Side-chain changes in a nanobody designed against an ArsR/SmtB family regulator

The target is a bacterial metalloregulator of the ArsR/SmtB family of transcription factors. The site considered here spans helices, strands and loops, and mixes nonpolar and charged side chains. The binder is a nanobody (VHH).

Target sequence: MSKQRAERSPADAALLFAALGDETRLGLLQRLSRGGPASISALAERFRVTRQGVTKHLHVLAAAGVIEGRREGRQHVWALNPTRLAEAGRCLETIARGWDDALSRLKAHLEDT

Starting nanobody sequence: QVQLVETGGGLVQAGGSLRLSCVASGGGAKIYTMGWFRQAPGKERDFVAGIVVEDGTAYYQDSVKGRFTISRDNAKNTVYLQMNSLKPEDTAVYYCKALYSEDGDEDQTDTVWGRGTLVTVSS

A model of the two together, with the target as the first chain:
């Protein structure tokens, strides 16, 4: 038997993608990806929401495990959790691999003809 | 200062169940999220489940969805992890995590971890 990547149902990933499926939250993640860990003040400067609004988004991402907070000196900073984001990426890769598989079957067919 | 104490770990046979509890203490603090992470031998700490305190929305790692349930007792600042249909790959030290602020100042939020509780699932 294959070592199971148990085939994920779409429902298994839905709440993770719901946590990612917000323009502000994706923006926060993109900022953390490019610029590394950041304080709430640094994150709030980049968005059209209040600091309270940014905080609410951070709480959703934290509850979903997508970001982690830690203290660095006197500041609390937020950083990506790459393992949790890899779960979302694997789901998307599985969808994309279906396309690659179709292209591979086409390539094999053309080479046989 | 918020402190988290996990209980409920132990040895269980595959297919069995355990219920973990995490009690948060620390007067005056406002807790925004609570959650569970686990660290298997030789692996990095991994997200298991999380809950937003305000509205109860829960999130789960794919491999535990349908088997594990996170819940919270608002009156007791306690989060639970009900673990059913346990498998040997669930063996890990389970850590509770909370996001909180002293005095309710959202700009000064902080993260605290518990000491962990060992769960061993034998085949």

All structures and effects described here come from computation, not experiment. Residues are numbered sequentially along each chain, without an antibody numbering scheme. Changes are always in the binder, and each step is compared with the working design, the best so far. The starting nanobody has no reliably modelled position on the target.

1. Glu106Asn + Asp107Tyr is predicted to weaken binding. Two acidic CDR3 residues give way to a neutral amide and an aromatic ring. Neither version docks reliably, so contacts cannot explain the decline, and the starting sequence remains the working design.

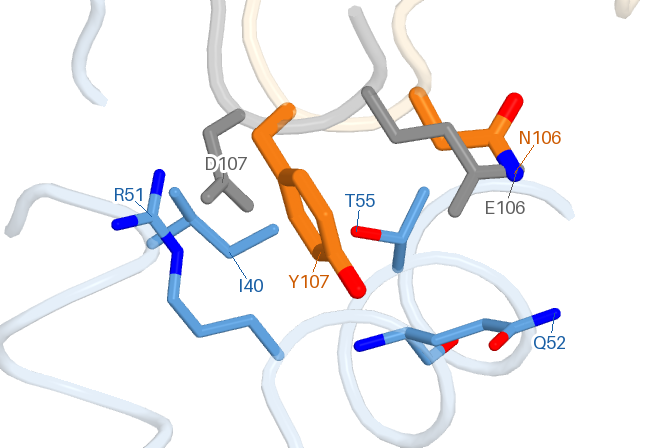
Glu106Asn + Asp107Tyr with target Ile40, Arg51, Gln52 and Thr55; close-ups show old side chains in gray, new ones in orange and target residues in blue. Dashes in these pictures mark polar contacts in a single prediction; only those that persist from model to model count as bonds in the text.

2. For Ile51Arg + Tyr59Asn, the predicted effect is negative. CDR2 trades a hydrophobic side chain for a charged one and a ring for a small amide. The placement is still uncertain, leaving no structural explanation, and both changes are dropped.

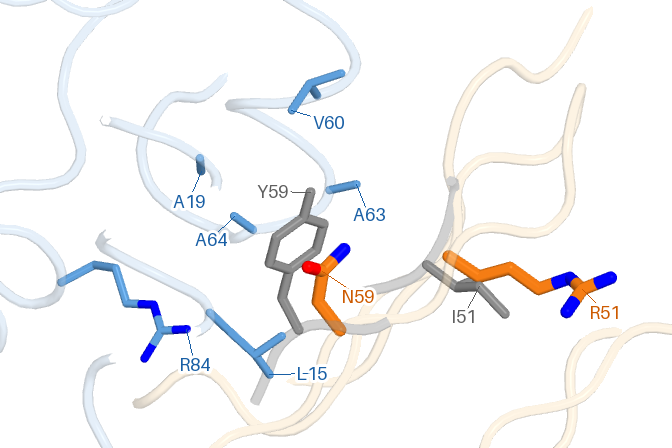
Ile51Arg + Tyr59Asn with target Leu15, Ala19, Val60, Ala63, Ala64 and Arg84.

3. Tyr32Phe + Thr109Val is predicted to improve binding greatly. Each change removes a hydroxyl, and a well-defined complex emerges. Phe32 in CDR1 rests against target His59. Val109 in CDR3 lies against target Gly69 and Trp78, while its backbone hydrogen-bonds to target His76. Valine has threonine's shape without its polarity, which plausibly suits the tryptophan surface, though the two changes are not separated here. This becomes the working design.

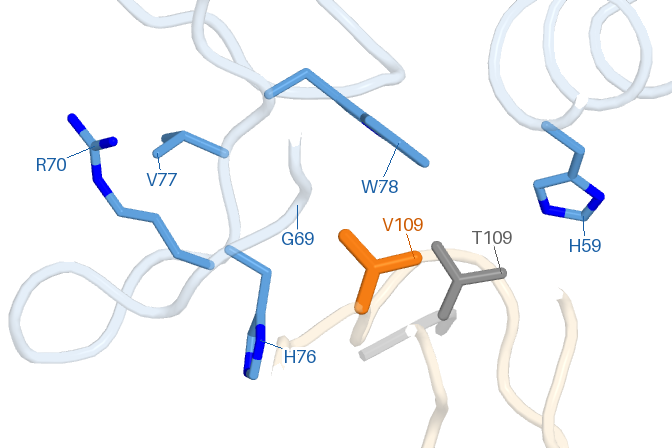
Thr109Val with target His59, Gly69, Arg70, His76, Val77 and Trp78.

4. Asp110His + Thr111Phe has a strongly negative predicted effect. In the working design, these CDR3 residues hold a target strand: Asp110 hydrogen-bonds to the backbone of Arg71, and Thr111 to that of Gly69, partly through its own main chain. The variant no longer docks reliably, perhaps because rings fit poorly so close to the strand, and is discarded.

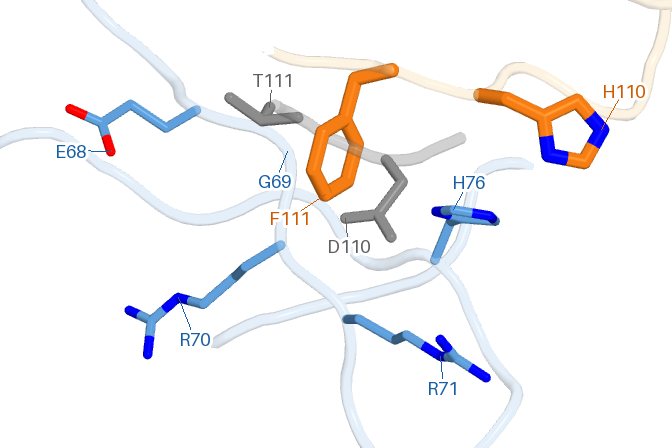
Asp110His + Thr111Phe with target Glu68, Gly69, Arg70, Arg71 and His76.

5. Gly50Ala + Ile51Glu is predicted to impair binding severely. Both original CDR2 residues only graze target Ala63, yet the defined complex is lost, and the pair is rejected. These slight contacts explain little. Position 51 usually faces the nanobody core, where a charge could be disruptive, and the added methyl at 50 might also crowd its surroundings.

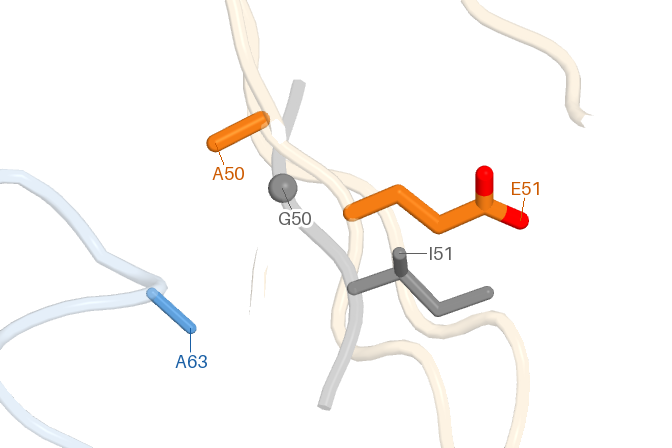
Gly50Ala + Ile51Glu with target Ala63.

6. With Leu99His + Thr111Asn, the predicted effect is positive. In CDR3, His99 preserves the leucine's contacts with target Gly69 and Trp78, reaches Glu68 and adds a hydrogen bond to the Gly69 backbone. Asn111 gives up the main-chain pairing but still hydrogen-bonds to that backbone, and touches target Glu68. Binder Lys97 gains a salt bridge to the same glutamate, while binder Asp107 leaves target Ile40. Better polar complementarity along the strand may account for the gain. Both changes are carried forward.

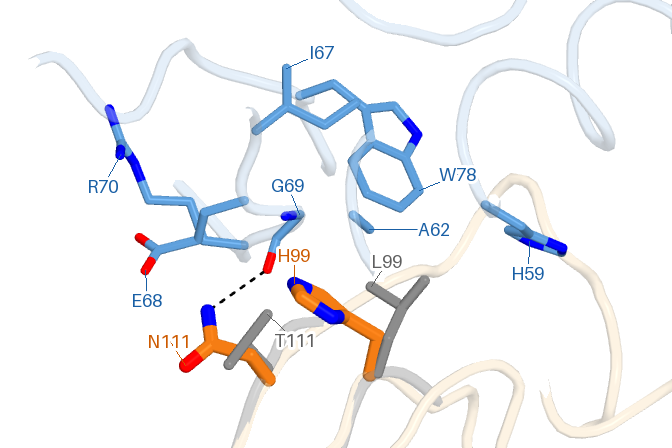
Leu99His + Thr111Asn with target His59, Ala62, Ile67, Glu68, Gly69, Arg70 and Trp78.

7. Asp110Glu + Asn111Val is predicted to weaken binding markedly. The longer Glu110 forms a salt bridge with target Arg71 and touches His76, but lacks the aspartate's hydrogen bond to the Arg71 backbone. Val111 merely touches target Gly69, losing the hydrogen bond there and the Glu68 contact. The salt bridge seems a poor substitute for these backbone bonds, and the working design stands.

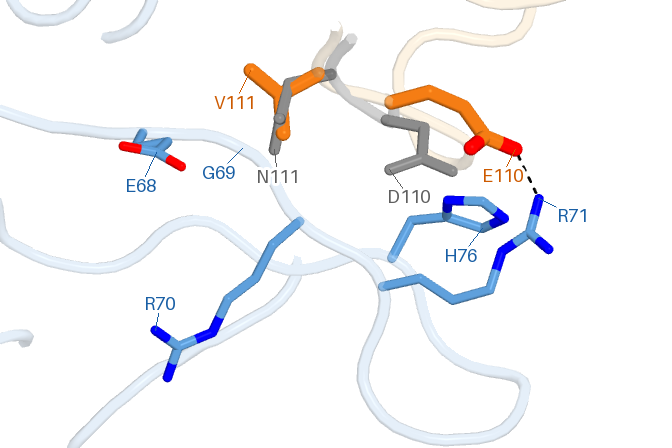
Asp110Glu + Asn111Val with target Glu68, Gly69, Arg70, Arg71 and His76.

8. Phe32Asp + Gln108Tyr is predicted to strengthen binding. Asp32 stays against target His59. Tyr108 in CDR3 retains contact with target His76, although the glutamine's hydrogen bonds to it disappear. Elsewhere, binder Phe47 gains target Leu15, binder Val52 gains target His59, and binder Asp62 moves from target Asp12 to Ala11. The benefit could come from ring contact with His76 or from closer seating on the helices. Both changes enter the working design.

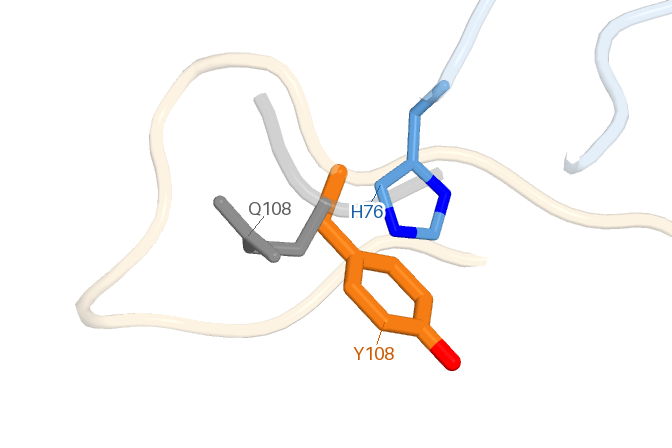
Gln108Tyr with target His76.

9. The predicted effect of Asp110Glu + Asn111Met is strongly negative. Asp110, which now lies against target Arg70, is replaced by a glutamate that again bridges to Arg71 and touches His76. Met111 keeps contact with target Glu68 but loses the hydrogen bond to the Gly69 backbone. As in step 7, a nonpolar residue at 111 may be the problem, but Glu110 is common to both. Neither change is kept.

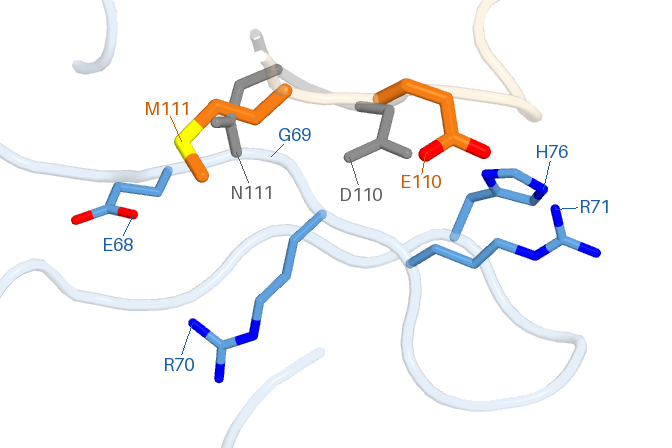
Asp110Glu + Asn111Met with target Glu68, Gly69, Arg70, Arg71 and His76.

10. Asp110Ser + Asn111Gln is predicted to impair binding sharply. Asp110 had touched target Arg70, and Asn111 had engaged target Glu68 and Gly69; the variant has no dependable placement and is set aside. Glutamine preserves the amide, so its extra length, the lost charge at 110, or both may matter.

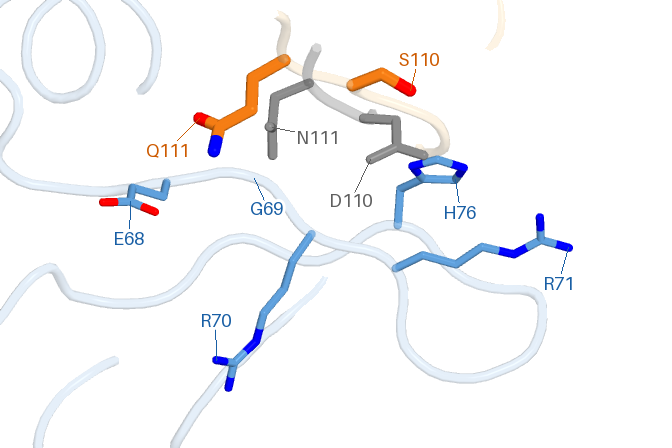
Asp110Ser + Asn111Gln with target Glu68, Gly69, Arg70, Arg71 and His76.

11. For Gly50Ala + Val109Ala, the predicted effect is large and negative. Gly50 had only brushed target Ala63, whereas Val109 had nestled against target Gly69, His76 and Trp78. Reliable docking is lost, and the pair is dropped. Alanine may be too small to fill the valine's place, although Gly50Ala, also present in step 5, could contribute.

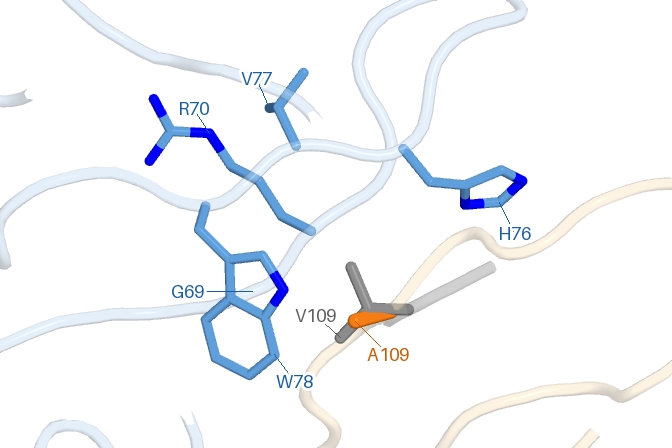
Val109Ala, with the variant laid onto the earlier design's pose, beside target Gly69, Arg70, His76, Val77 and Trp78.

12. Tyr108Glu + Asp110Glu is predicted to weaken binding greatly. Glu108 replaces the ring contact at target His76 with a hydrogen bond, and Glu110 trades target Arg70 for His76 and the Arg71 salt bridge. Across the interface, binder Phe47, Val52 and Tyr59 lose target Leu15, His59 and Val60, respectively, while new contacts form with target Ala19, Ala63 and Arg84. Asn111 is intact this time, which adds to the suspicion of Glu110 without isolating it. The working design is unchanged.

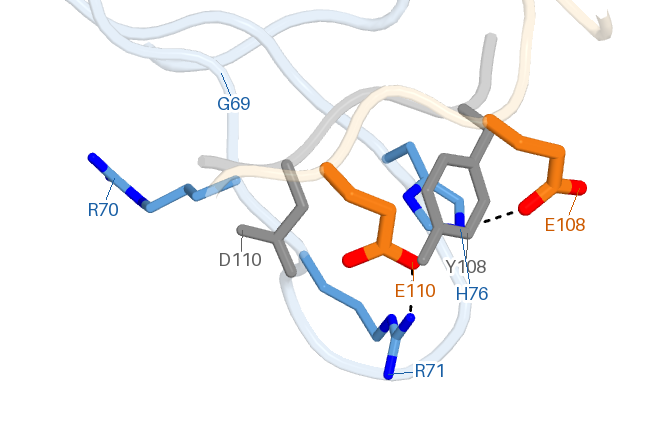
Tyr108Glu + Asp110Glu with target Gly69, Arg70, Arg71 and His76.

13. Asp32Ala + Val109Thr has a strongly negative predicted effect. Ala32 still meets target His59, but Thr109 only skims target Thr55 and His76, without the valine's Gly69 and Trp78 contacts or its backbone hydrogen bond. The nanobody shifts: its Phe47 leaves target Leu15 and Ala63, its Val52 leaves His59, and contacts appear with target Ala19, Arg84 and Glu87. Together with step 3, this suggests that a hydroxyl is unwelcome at 109. The variant is discarded.

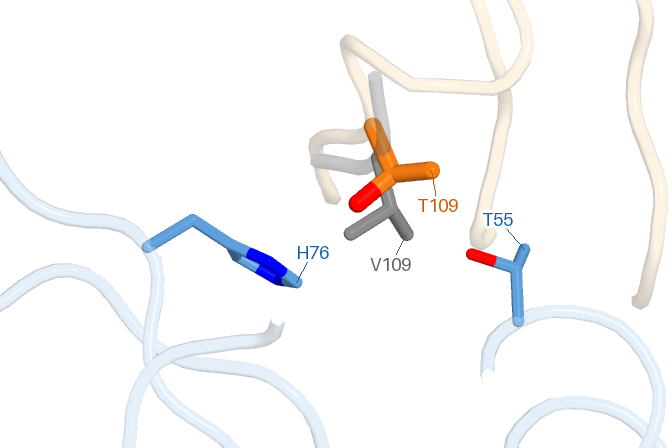
Val109Thr, with the old binder laid onto the new pose, beside target Thr55 and His76.

14. Tyr59Met + Asp107Asn is predicted to leave binding about the same. Met59 in CDR2 keeps target Ala63 and Ala64 and exchanges Val60 for Leu15, all nonpolar partners. Asn107 loses the aspartate's hydrogen bonds to target Ser41, and a hydrogen bond replaces the salt bridge to target Arg51. Both positions may be tolerant, or the effects may cancel. The working design retains Tyr59 and Asp107.

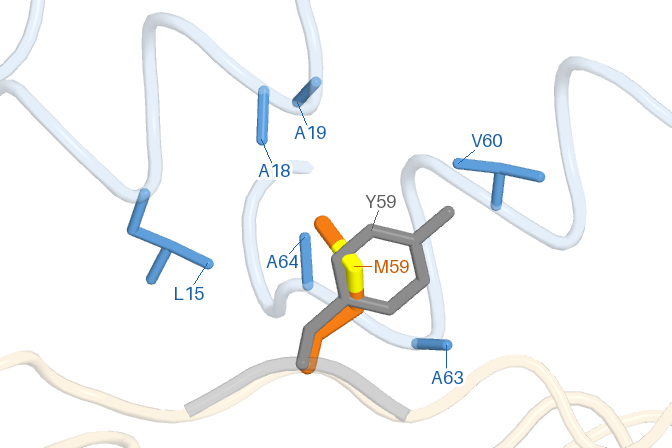
Tyr59Met with target Leu15, Ala18, Ala19, Val60, Ala63 and Ala64.

15. Asp32Tyr + Tyr108Gly is predicted to impair binding. Tyr32 maintains contact with target His59, but Gly108 hardly reaches target His76. Binder Glu106 loses its salt bridge to target Arg51, while binder Asp110 gains one to Arg71. Removing the ring at 108 and loosening CDR3 is a plausible cause, though Tyr32 may share in it. Neither change is adopted.

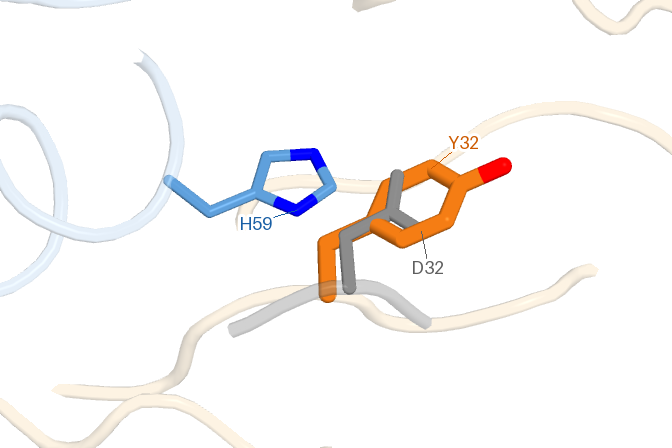
Asp32Tyr with target His59.

16. With His99Arg + Tyr108Thr, the predicted effect is strongly negative. The changes remove the histidine that engaged target Glu68, Gly69 and Trp78 and the tyrosine that rested on target His76. No reliable complex remains, and the variant is rejected. Arginine may be too long for this spot despite the nearby glutamate, and threonine may cover His76 poorly.

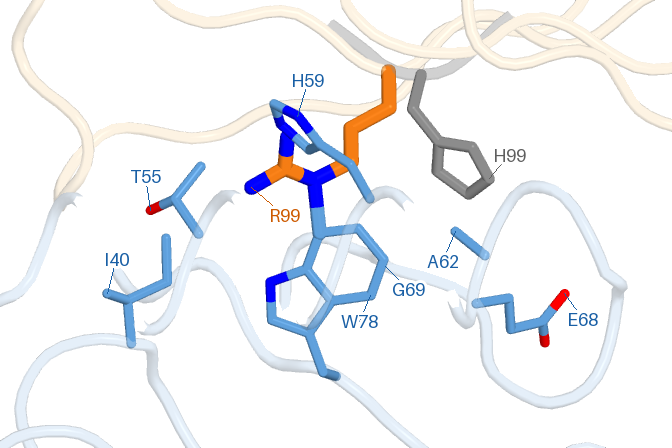
His99Arg with target Ile40, Thr55, His59, Ala62, Glu68, Gly69 and Trp78.

The best design overall is that of step 8, which differs from the start by Tyr32Asp + Leu99His + Gln108Tyr + Thr109Val + Thr111Asn. Its interface is modelled with confidence, and it is predicted to bind far better than the starting nanobody.

Final nanobody sequence: QVQLVETGGGLVQAGGSLRLSCVASGGGAKIDTMGWFRQAPGKERDFVAGIVVEDGTAYYQDSVKGRFTISRDNAKNTVYLQMNSLKPEDTAVYYCKAHYSEDGDEDYVDNVWGRGTLVTVSS

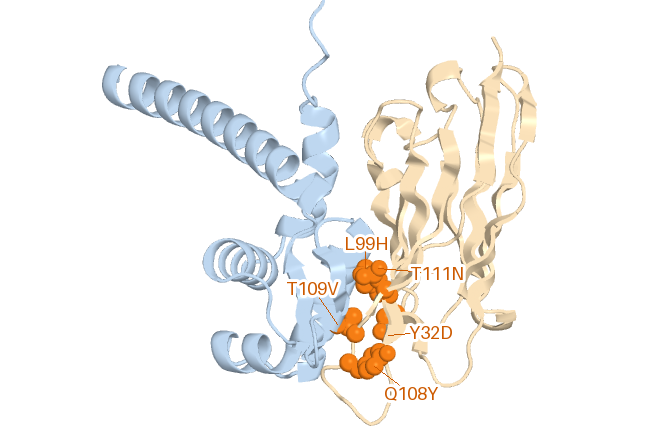
The whole final complex, with the target in pale blue, the binder in pale orange and side chains that differ from the start as orange spheres.

Since every change comes paired with another, preferences at single positions are inferences. The predictions favor a CDR3 fitted closely to the target's strands: nonpolar, branched Val109 against Gly69, His76 and Trp78; aromatic Tyr108 on His76; and short, acidic Asp110 beside Arg70. Compact polar residues, His99 and Asn111, hydrogen-bond to the target's Gly69 backbone. Complementary charges flank this core, with binder Lys97 at target Glu68, binder Glu106 and Asp107 at target Arg51, and binder Asp46 at target Arg8.

On the helices, the predictions favor hydrophobic cover of target Leu15, Val60, Ala63 and Ala64 by binder Phe47 and Tyr59, with methionine a possible alternative at 59. Binder residues 32, 33 and 52 meet target His59, and every side chain tried at 32 can make that contact.

The predictions argue against alanine or threonine at binder position 109, replacing the ring at 108, disturbing Gly50 and Ile51, and arginine at 99. They also disfavor longer or nonpolar residues along the strand at 110 and 111, even when the variant gains a salt bridge to target Arg71.